# Changing a minibinder against TIP41-like protein

The target is TIP41-like protein from Endopterygota.

Target sequence: MVFYKNSLKLIHEQGAVLEFNAMDALKCVKEIDPTLKVDCAEEWQVTRPGALLEEKFKPFDWTFSSNYQGTMNEHFREEDSEEGINFDKLMQREPIIFSSEVSLFEDELHDHGVSSCTVKIRVMPSGYYILLRFFLRVDNVLMRMHDTRFHYEIENNYIMKEFTT

Starting binder sequence: MSKKNKTRLTKDNFLEVAIEELDEIEEEVDDDEVKEEIKEAKEYLKEHPEAKLLIILRSQKGGKEFYIFIFIFIKTN

Backbone model:
Amino acid sequence: MVFYKNSLKLIHEQGAVLEFNAMDALKCVKEIDPTLKVDCAEEWQVTRPGALLEEKFKPFDWTFSSNYQGTMNEHFREEDSEEGINFDKLMQREPIIFSSEVSLFEDELHDHGVSSCTVKIRVMPSGYYILLRFFLRVDNVLMRMHDTRFHYEIENNYIMKEFTT
Amino acid sequence: MSKKNKTRLTKDNFLEVAIEELDEIEEEVDDDEVKEEIKEAKEYLKEHPEAKLLIILRSQKGGKEFYIFIFIFIKTN
């Protein structure tokens, strides 16, 4: 299921626009390991008694990954950083003005697992914190999780981004 | 494994960009009530030049689109 009408968009003082949407997230989905085969319970595969893994399933159907890290307009300039997100600032007891979760896509892999891409946001007077998570579980085969975290403070002219696999 | 980035913001034109983004959403939506909410958001933004961050959440529930607009300000003495 693709939630093409769901989105989160953040417009910053400097004109930078950070967006999360389903279509852009789907464009980042790629097959990662073509040598890893996954058995598929598709109609014609399930109806063949004794079918082997290599006969039941195309390798790209469920062994995929996504490196989606949000959609940024032309007013962003990425620089590598020795510093990560400052957890001490995040642990300060600011009131949470707003929090929400936005689903971009999810699939039950024909009952053989789950895949999802979700965005969680927490808004504080000082700015925001975002967790973008891609999750894939193929039952009895693999589990994959990619987290992209964003921390923005209004006084800054930058967003801290941290990608974890 | 993690990768850490500092994404720099390079231009100071918040009001212009925010209005352009709201105009784009207004053109895309079919619902007249949502169009009116967008017009109200644009008027609010023009009346509050101290706004420094606009957050727009769009979600669909039961076949109907919902929009949430969050405006963040820096307070001044």

All structures and binding outcomes described here are computational predictions, not measurements.

1. The binder mutant S2D/L54V ranks lower than the starting design, which remains the current lead. In the binder's first strand, D2 adds a hydrogen bond to target T164. In the second strand, V54 keeps the backbone hydrogen bond to target I11 but loses leucine's side-chain contact with it. The shorter valine may leave this hydrophobic residue less well covered, although the paired changes cannot be judged separately.

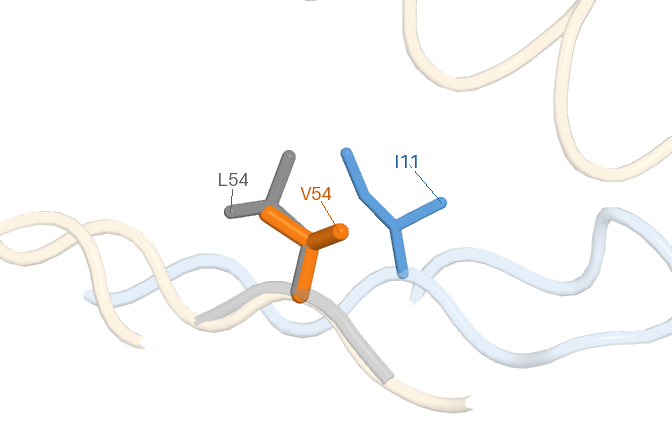
L54V beside target I11, with the old side chain in gray, the new one in orange and the target in blue. These views use one predicted model apiece and draw its polar contacts as dashes; the text follows the consensus of the predictions, so the two can differ.

2. With N5Y/L9P, predicted binding is stronger, and this mutant becomes the current lead. Binder L9 lay among target H12, A16, F76, Y152 and I159 and made a backbone hydrogen bond to N157. Proline, which has no amide hydrogen to donate, only grazes target Q14. The first strand slides along the target: where N5 paired with the backbone of target K161, Y5 pairs with I159 and rests against M72, F76 and E78, the site previously held by binder T7. An aromatic ring on this largely nonpolar patch may help, but neither change is tested alone.

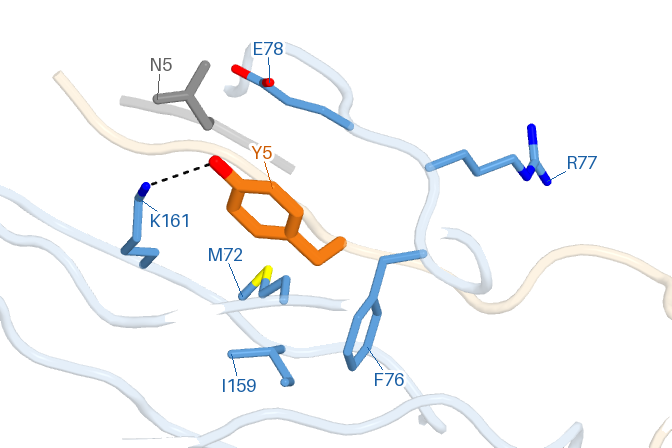
N5Y with target M72, F76, E78, I159 and K161, the old binder superimposed on the new pose.

3. K3Y/I56L ranks far lower than the current lead. Binder K3 formed salt bridges with target E78 and D80, whereas the uncharged Y3 moves to pair with target F163, and binder Y5 leaves M72 and F76. In the second strand, L56 keeps its backbone bond to target K9 and adds contact with K9 and I11. The displaced first strand could account for the decline, though a cost from L56 cannot be excluded.

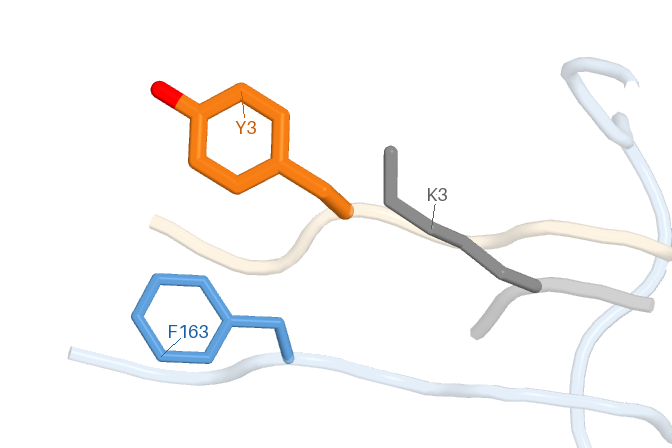
K3Y next to target F163, the old binder superimposed on the new pose.

4. Predicted binding is much weaker for L53W/L57Y, which enlarges two leucines in the binder's second strand. W53 still meets target Y128 and Y152, but trades H12 for G127 and I154. Y57 retains target L8, F98 and V102 and adds a hydrogen bond to S100. The added contacts bring no net benefit, perhaps because one or both rings are too bulky for hydrophobic sites that leucine already fills.

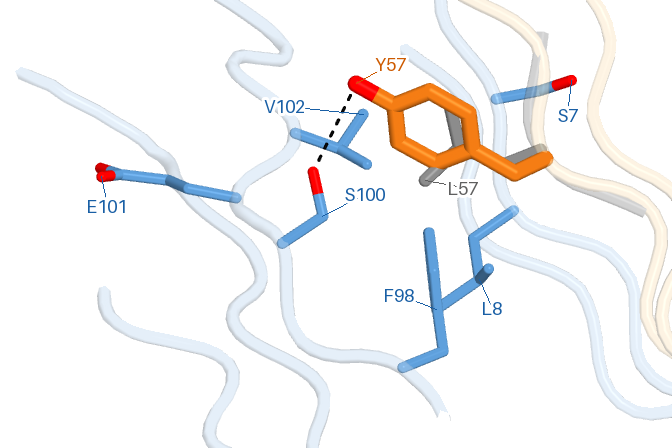
L57Y among target L8, F98, S100 and V102.

5. A18Q, in the binder's first helix, ranks below the current lead. Alanine's methyl group sits against target I11, while glutamine makes only marginal contact, and binder T10 loses its interactions with target Q14 and H75. A long polar side chain probably fits poorly where the helix approaches this nonpolar residue.

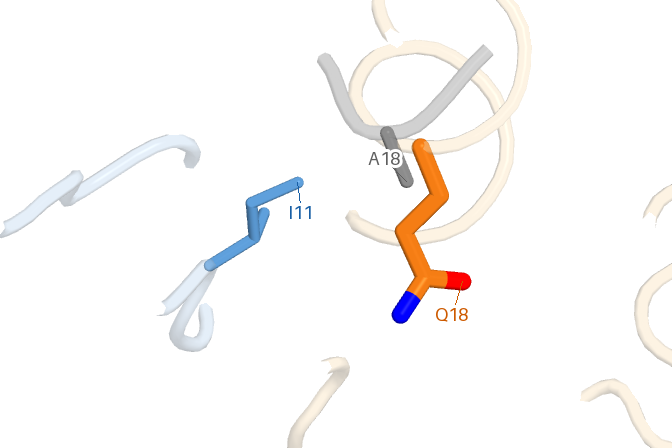
A18Q beside target I11.

6. The mutant I55S shows far weaker predicted binding. From the binder's second strand, isoleucine reaches into a hydrophobic cluster of target L10, I121 and V123. Serine only brushes target K9 and L10. It likely leaves a cavity and puts a hydroxyl group in nonpolar surroundings, and it is also less inclined than isoleucine to form a strand.

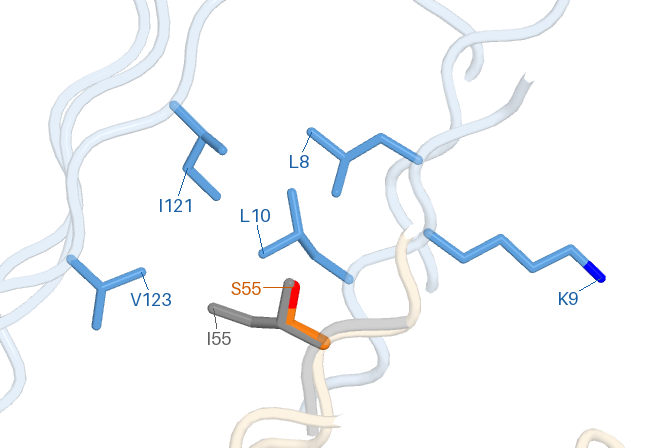
I55S with target L8, K9, L10, I121 and V123.

7. K4E/Y5V leaves the ranking about the same, so the current lead is kept. Both first-strand residues retain their backbone hydrogen bonds, E4 to target E79 and V5 to target I159. Valine still covers target M72, F76 and E78, though it loses tyrosine's interactions with K161, and E4 brings a negative charge close to E79. Unless the changes offset each other, this stretch seems to depend more on backbone pairing than on a particular ring or charge.

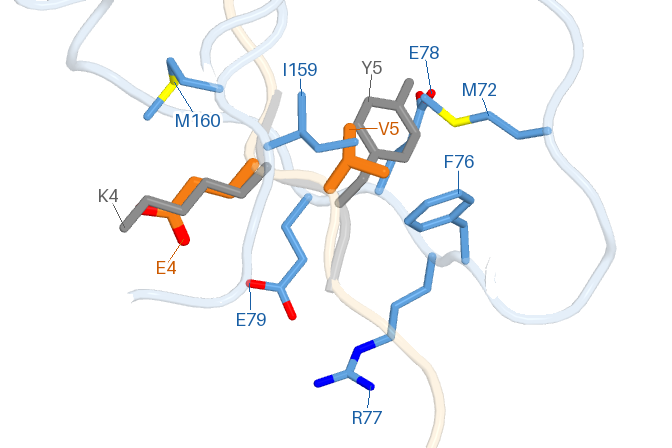
K4E/Y5V with target M72, F76, E78, E79, I159 and M160.

8. For F14Y, the ranking falls sharply. In the binder's first helix, F14 lies against target I11 and H12, and tyrosine keeps only the contact with I11. Since the side chains differ by just a hydroxyl group, the site may lack either room or a hydrogen-bonding partner for it. The small difference in contacts does not by itself explain so large a drop.

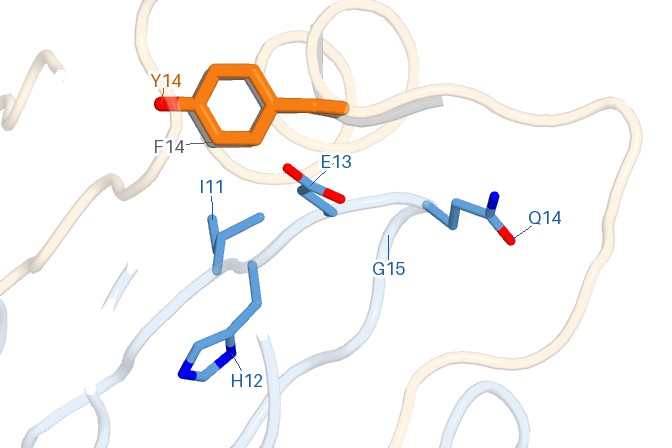
F14Y alongside target I11, H12, E13, Q14 and G15.

9. E65T makes little difference to predicted binding and is not carried forward. Glutamate in the binder's third strand forms a salt bridge with target K5, which the shorter, neutral threonine scarcely reaches. Water competes well for exposed charges, which may be why this ion pair is dispensable.

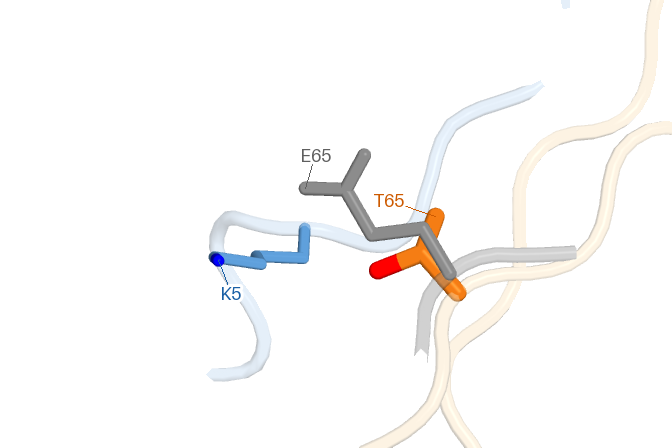
E65T near target K5.

10. F14A ranks far below the current lead. Alanine gives up the ring's contacts with target I11 and H12 and touches Q14 instead. A new salt bridge between binder K52 and target E13 does not make up the difference. Taken with F14Y, this suggests that the position needs a large hydrophobic side chain without a polar tip.

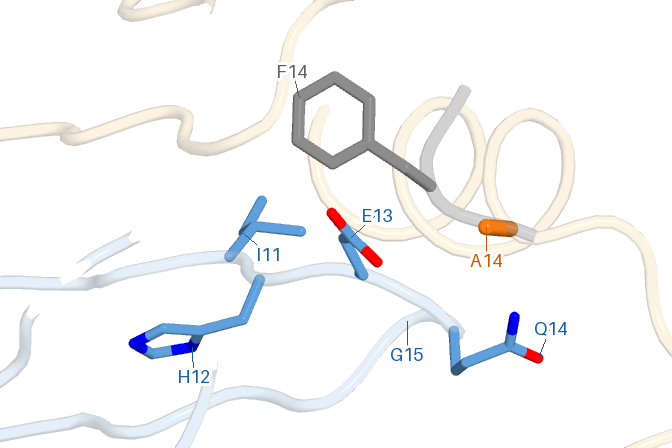
F14A alongside target I11, H12, E13, Q14 and G15.

11. D12G strengthens predicted binding and gives a new current lead, N5Y/L9P/D12G. Aspartate in the loop after the binder's first strand made a hydrogen bond to target H75, while glycine has hardly any contact there. The larger effect is on the strand, which slides back to its starting alignment: binder M1, K3 and K4 pair with the backbones of target T165, F163 and S81, and K3 gives up its salt bridge to E78. Glycine can adopt backbone angles that are unfavorable for other residues, so it may let the loop accommodate P9 while the strand pairs along its full length.

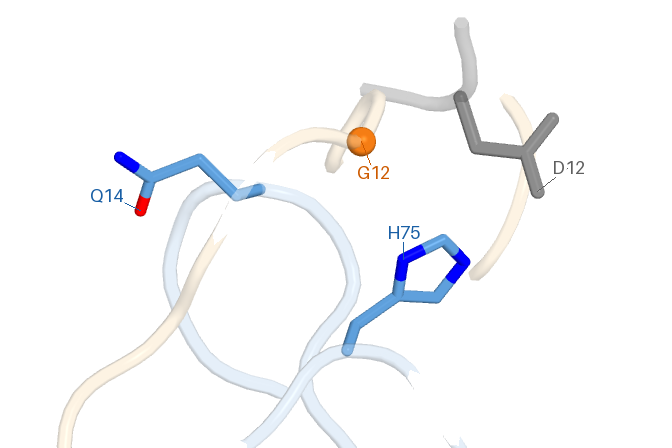
D12G near target Q14 and H75.

12. The mutant E65G ranks about level with the new lead, which stays in place. Glycine has no lasting contact with the target, so the salt bridge to target K5 disappears. Elsewhere, binder F71 gains contact with target I97 and F98, while several other contacts loosen. As with threonine, losing the charge at position 65 appears to cost little.

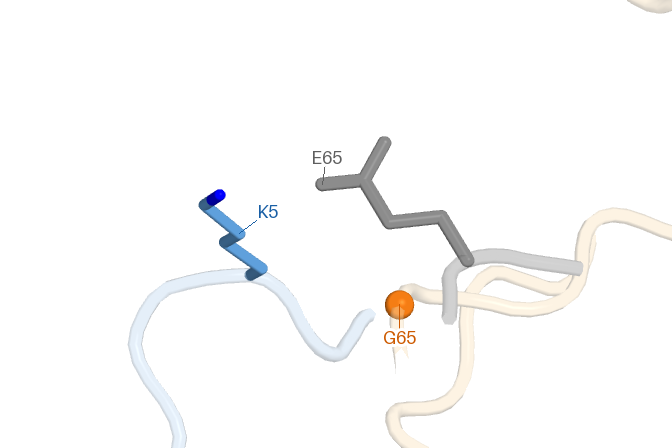
E65G near target K5.

13. Predicted binding is essentially unchanged by Q60W, and the change is not retained. In the binder's second strand, both glutamine and tryptophan lie against target K5 and use their backbone to hydrogen bond with target N6. The large ring finds no additional partner, suggesting that the side chain matters little here.

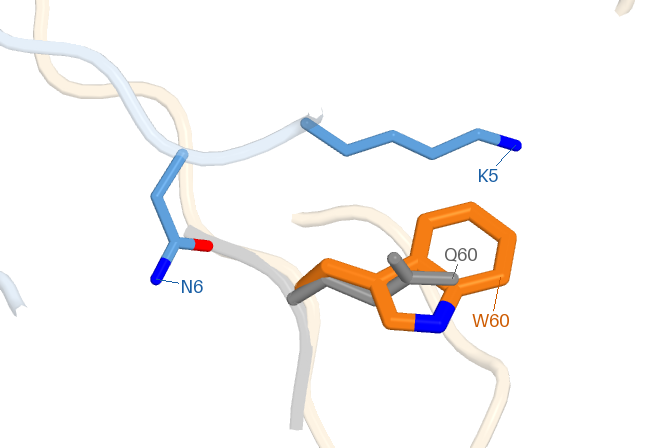
Q60W with target K5 and N6.

14. N13Q/S59T ranks lower than the current lead. Binder N13, in the loop before the first helix, makes a backbone hydrogen bond with target Q14, which Q13 loses. In the second strand, S59 and T59 both have only slight contact near target N6. Asparagine favors turn conformations more than glutamine does, so a disturbed loop is a plausible cause, but the effect of S59T is not separated from it.

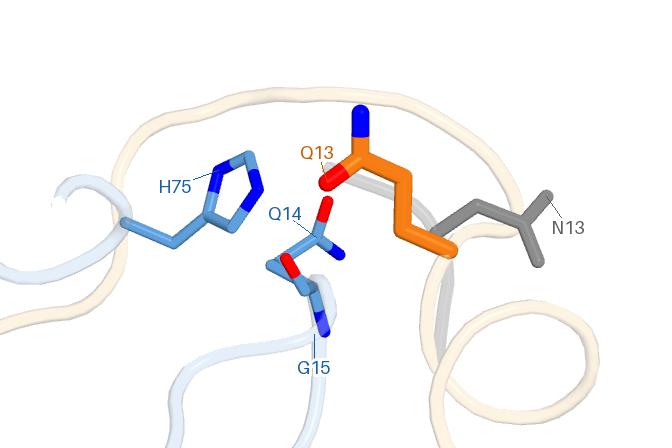
N13Q with target Q14, G15 and H75.

15. With L53A, predicted binding is weaker. Leucine in the binder's second strand nestles against target H12, Y128 and Y152, and alanine is too short to reach the tyrosines. Binder P9 also loses contact with target A16 and F76. The cost probably comes from leaving this aromatic pocket underfilled. The earlier mutant containing L53W also ranks lower, so a medium-sized hydrophobic residue is the best-supported choice.

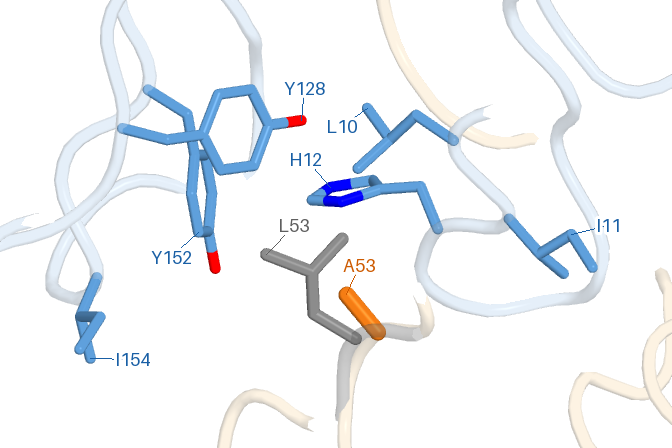
L53A with target I11, H12, Y128, Y152 and I154.

16. T7L/R8K produces no clear shift in rank, and the current lead stands. In the first strand, L7 loses threonine's hydrogen bond to target E78 but keeps contact with M72 and F76 and extends to F150, I159 and K161. K8 exchanges arginine's contact with target Y158 for a salt bridge to E79. The backbone bonds to target I159 and R77 persist, and the side-chain gains and losses may simply balance.

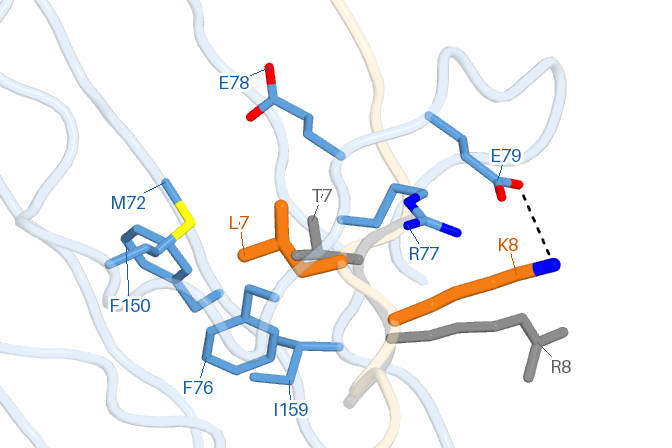
T7L/R8K with target M72, F76, R77, E78, E79, F150 and I159.

17. E21D ranks about the same as the current lead and is not adopted. From the binder's first helix, the shorter aspartate still forms a salt bridge with target K9 and still touches I11. The flexible lysine can presumably reach either acid. Because both carry a negative charge, this mutant does not show whether the charge itself is needed.

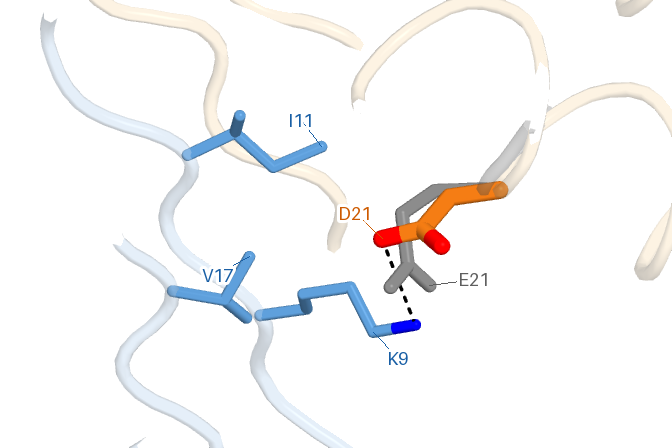
E21D with target K9, I11 and V17.

18. For K6W/T7M, predicted binding is again little changed, so neither first-strand change is kept. W6 loses lysine's salt bridge to target E83 and its contacts with Y158 and M160, lying against S81 instead. M7, like leucine at this position, gives up the hydrogen bond to target E78 and reaches F150, I159 and K161. Both residues preserve their backbone pairing, which may explain why such different side chains are tolerated.

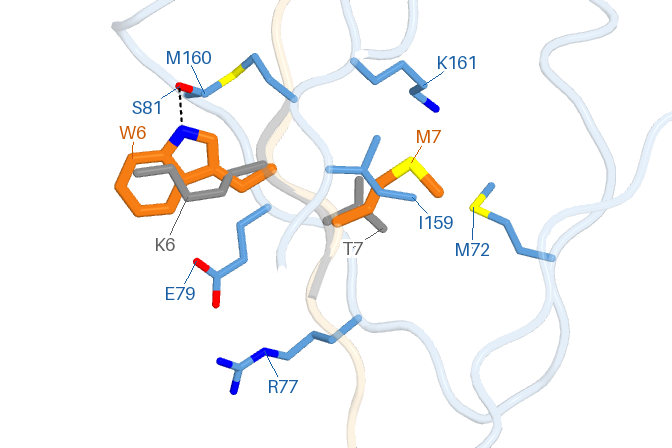
K6W/T7M with target M72, E79, S81, I159, M160 and K161.

The best design overall is N5Y/L9P/D12G, which ranks far higher than the starting design and has a confidently predicted interface.

Final binder sequence: MSKKYKTRPTKGNFLEVAIEELDEIEEEVDDDEVKEEIKEAKEYLKEHPEAKLLIILRSQKGGKEFYIFIFIFIKTN

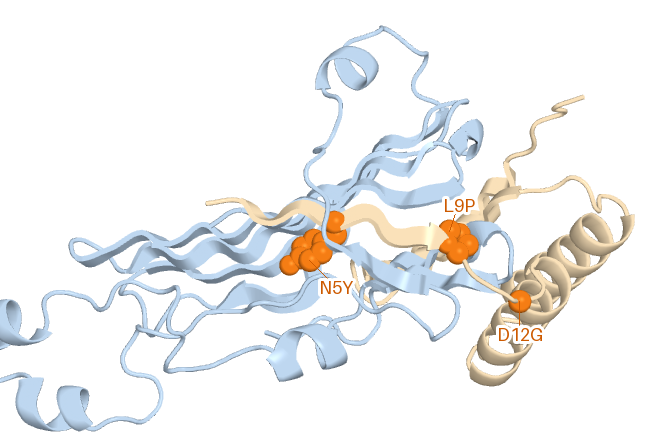
The final complex, with the target in pale blue, the binder in pale orange and the changed side chains as orange spheres.

Against this target, the predictions favor a binder that pairs two strands with the target's backbone. The first runs between target R77 to S81 and I159 to T165, and it accepts varied side chains at binder positions 4 to 8 in the combinations tried. Tyrosine at 5 and proline at 9 are favored as a pair, with glycine at 12 in the following loop. In the final model, P9 rests against target Q14, A16, F76 and N157. Keeping N13, which bonds to target Q14, is the cautious choice.

The second strand pairs with target S7, K9 and I11, and here the predictions favor well-fitted hydrophobic side chains. Binder I55 fills the site formed by target L10, I121 and V123, and L53 occupies the pocket of H12, Y128 and Y152. Leucines at 54 and 57 are also worth keeping, though the evidence comes only from paired changes. In the helix, phenylalanine at 14 and a small residue at 18 are preferred against target I11, and either acid serves at 21 beside target K9. Binder positions 60 and 65, near target K5, are permissive. The changes to avoid are shrinking L53 or I55, placing large rings at both 53 and 57, trimming F14 or adding a hydroxyl to it, putting a long polar residue at 18, and combining K3Y with I56L.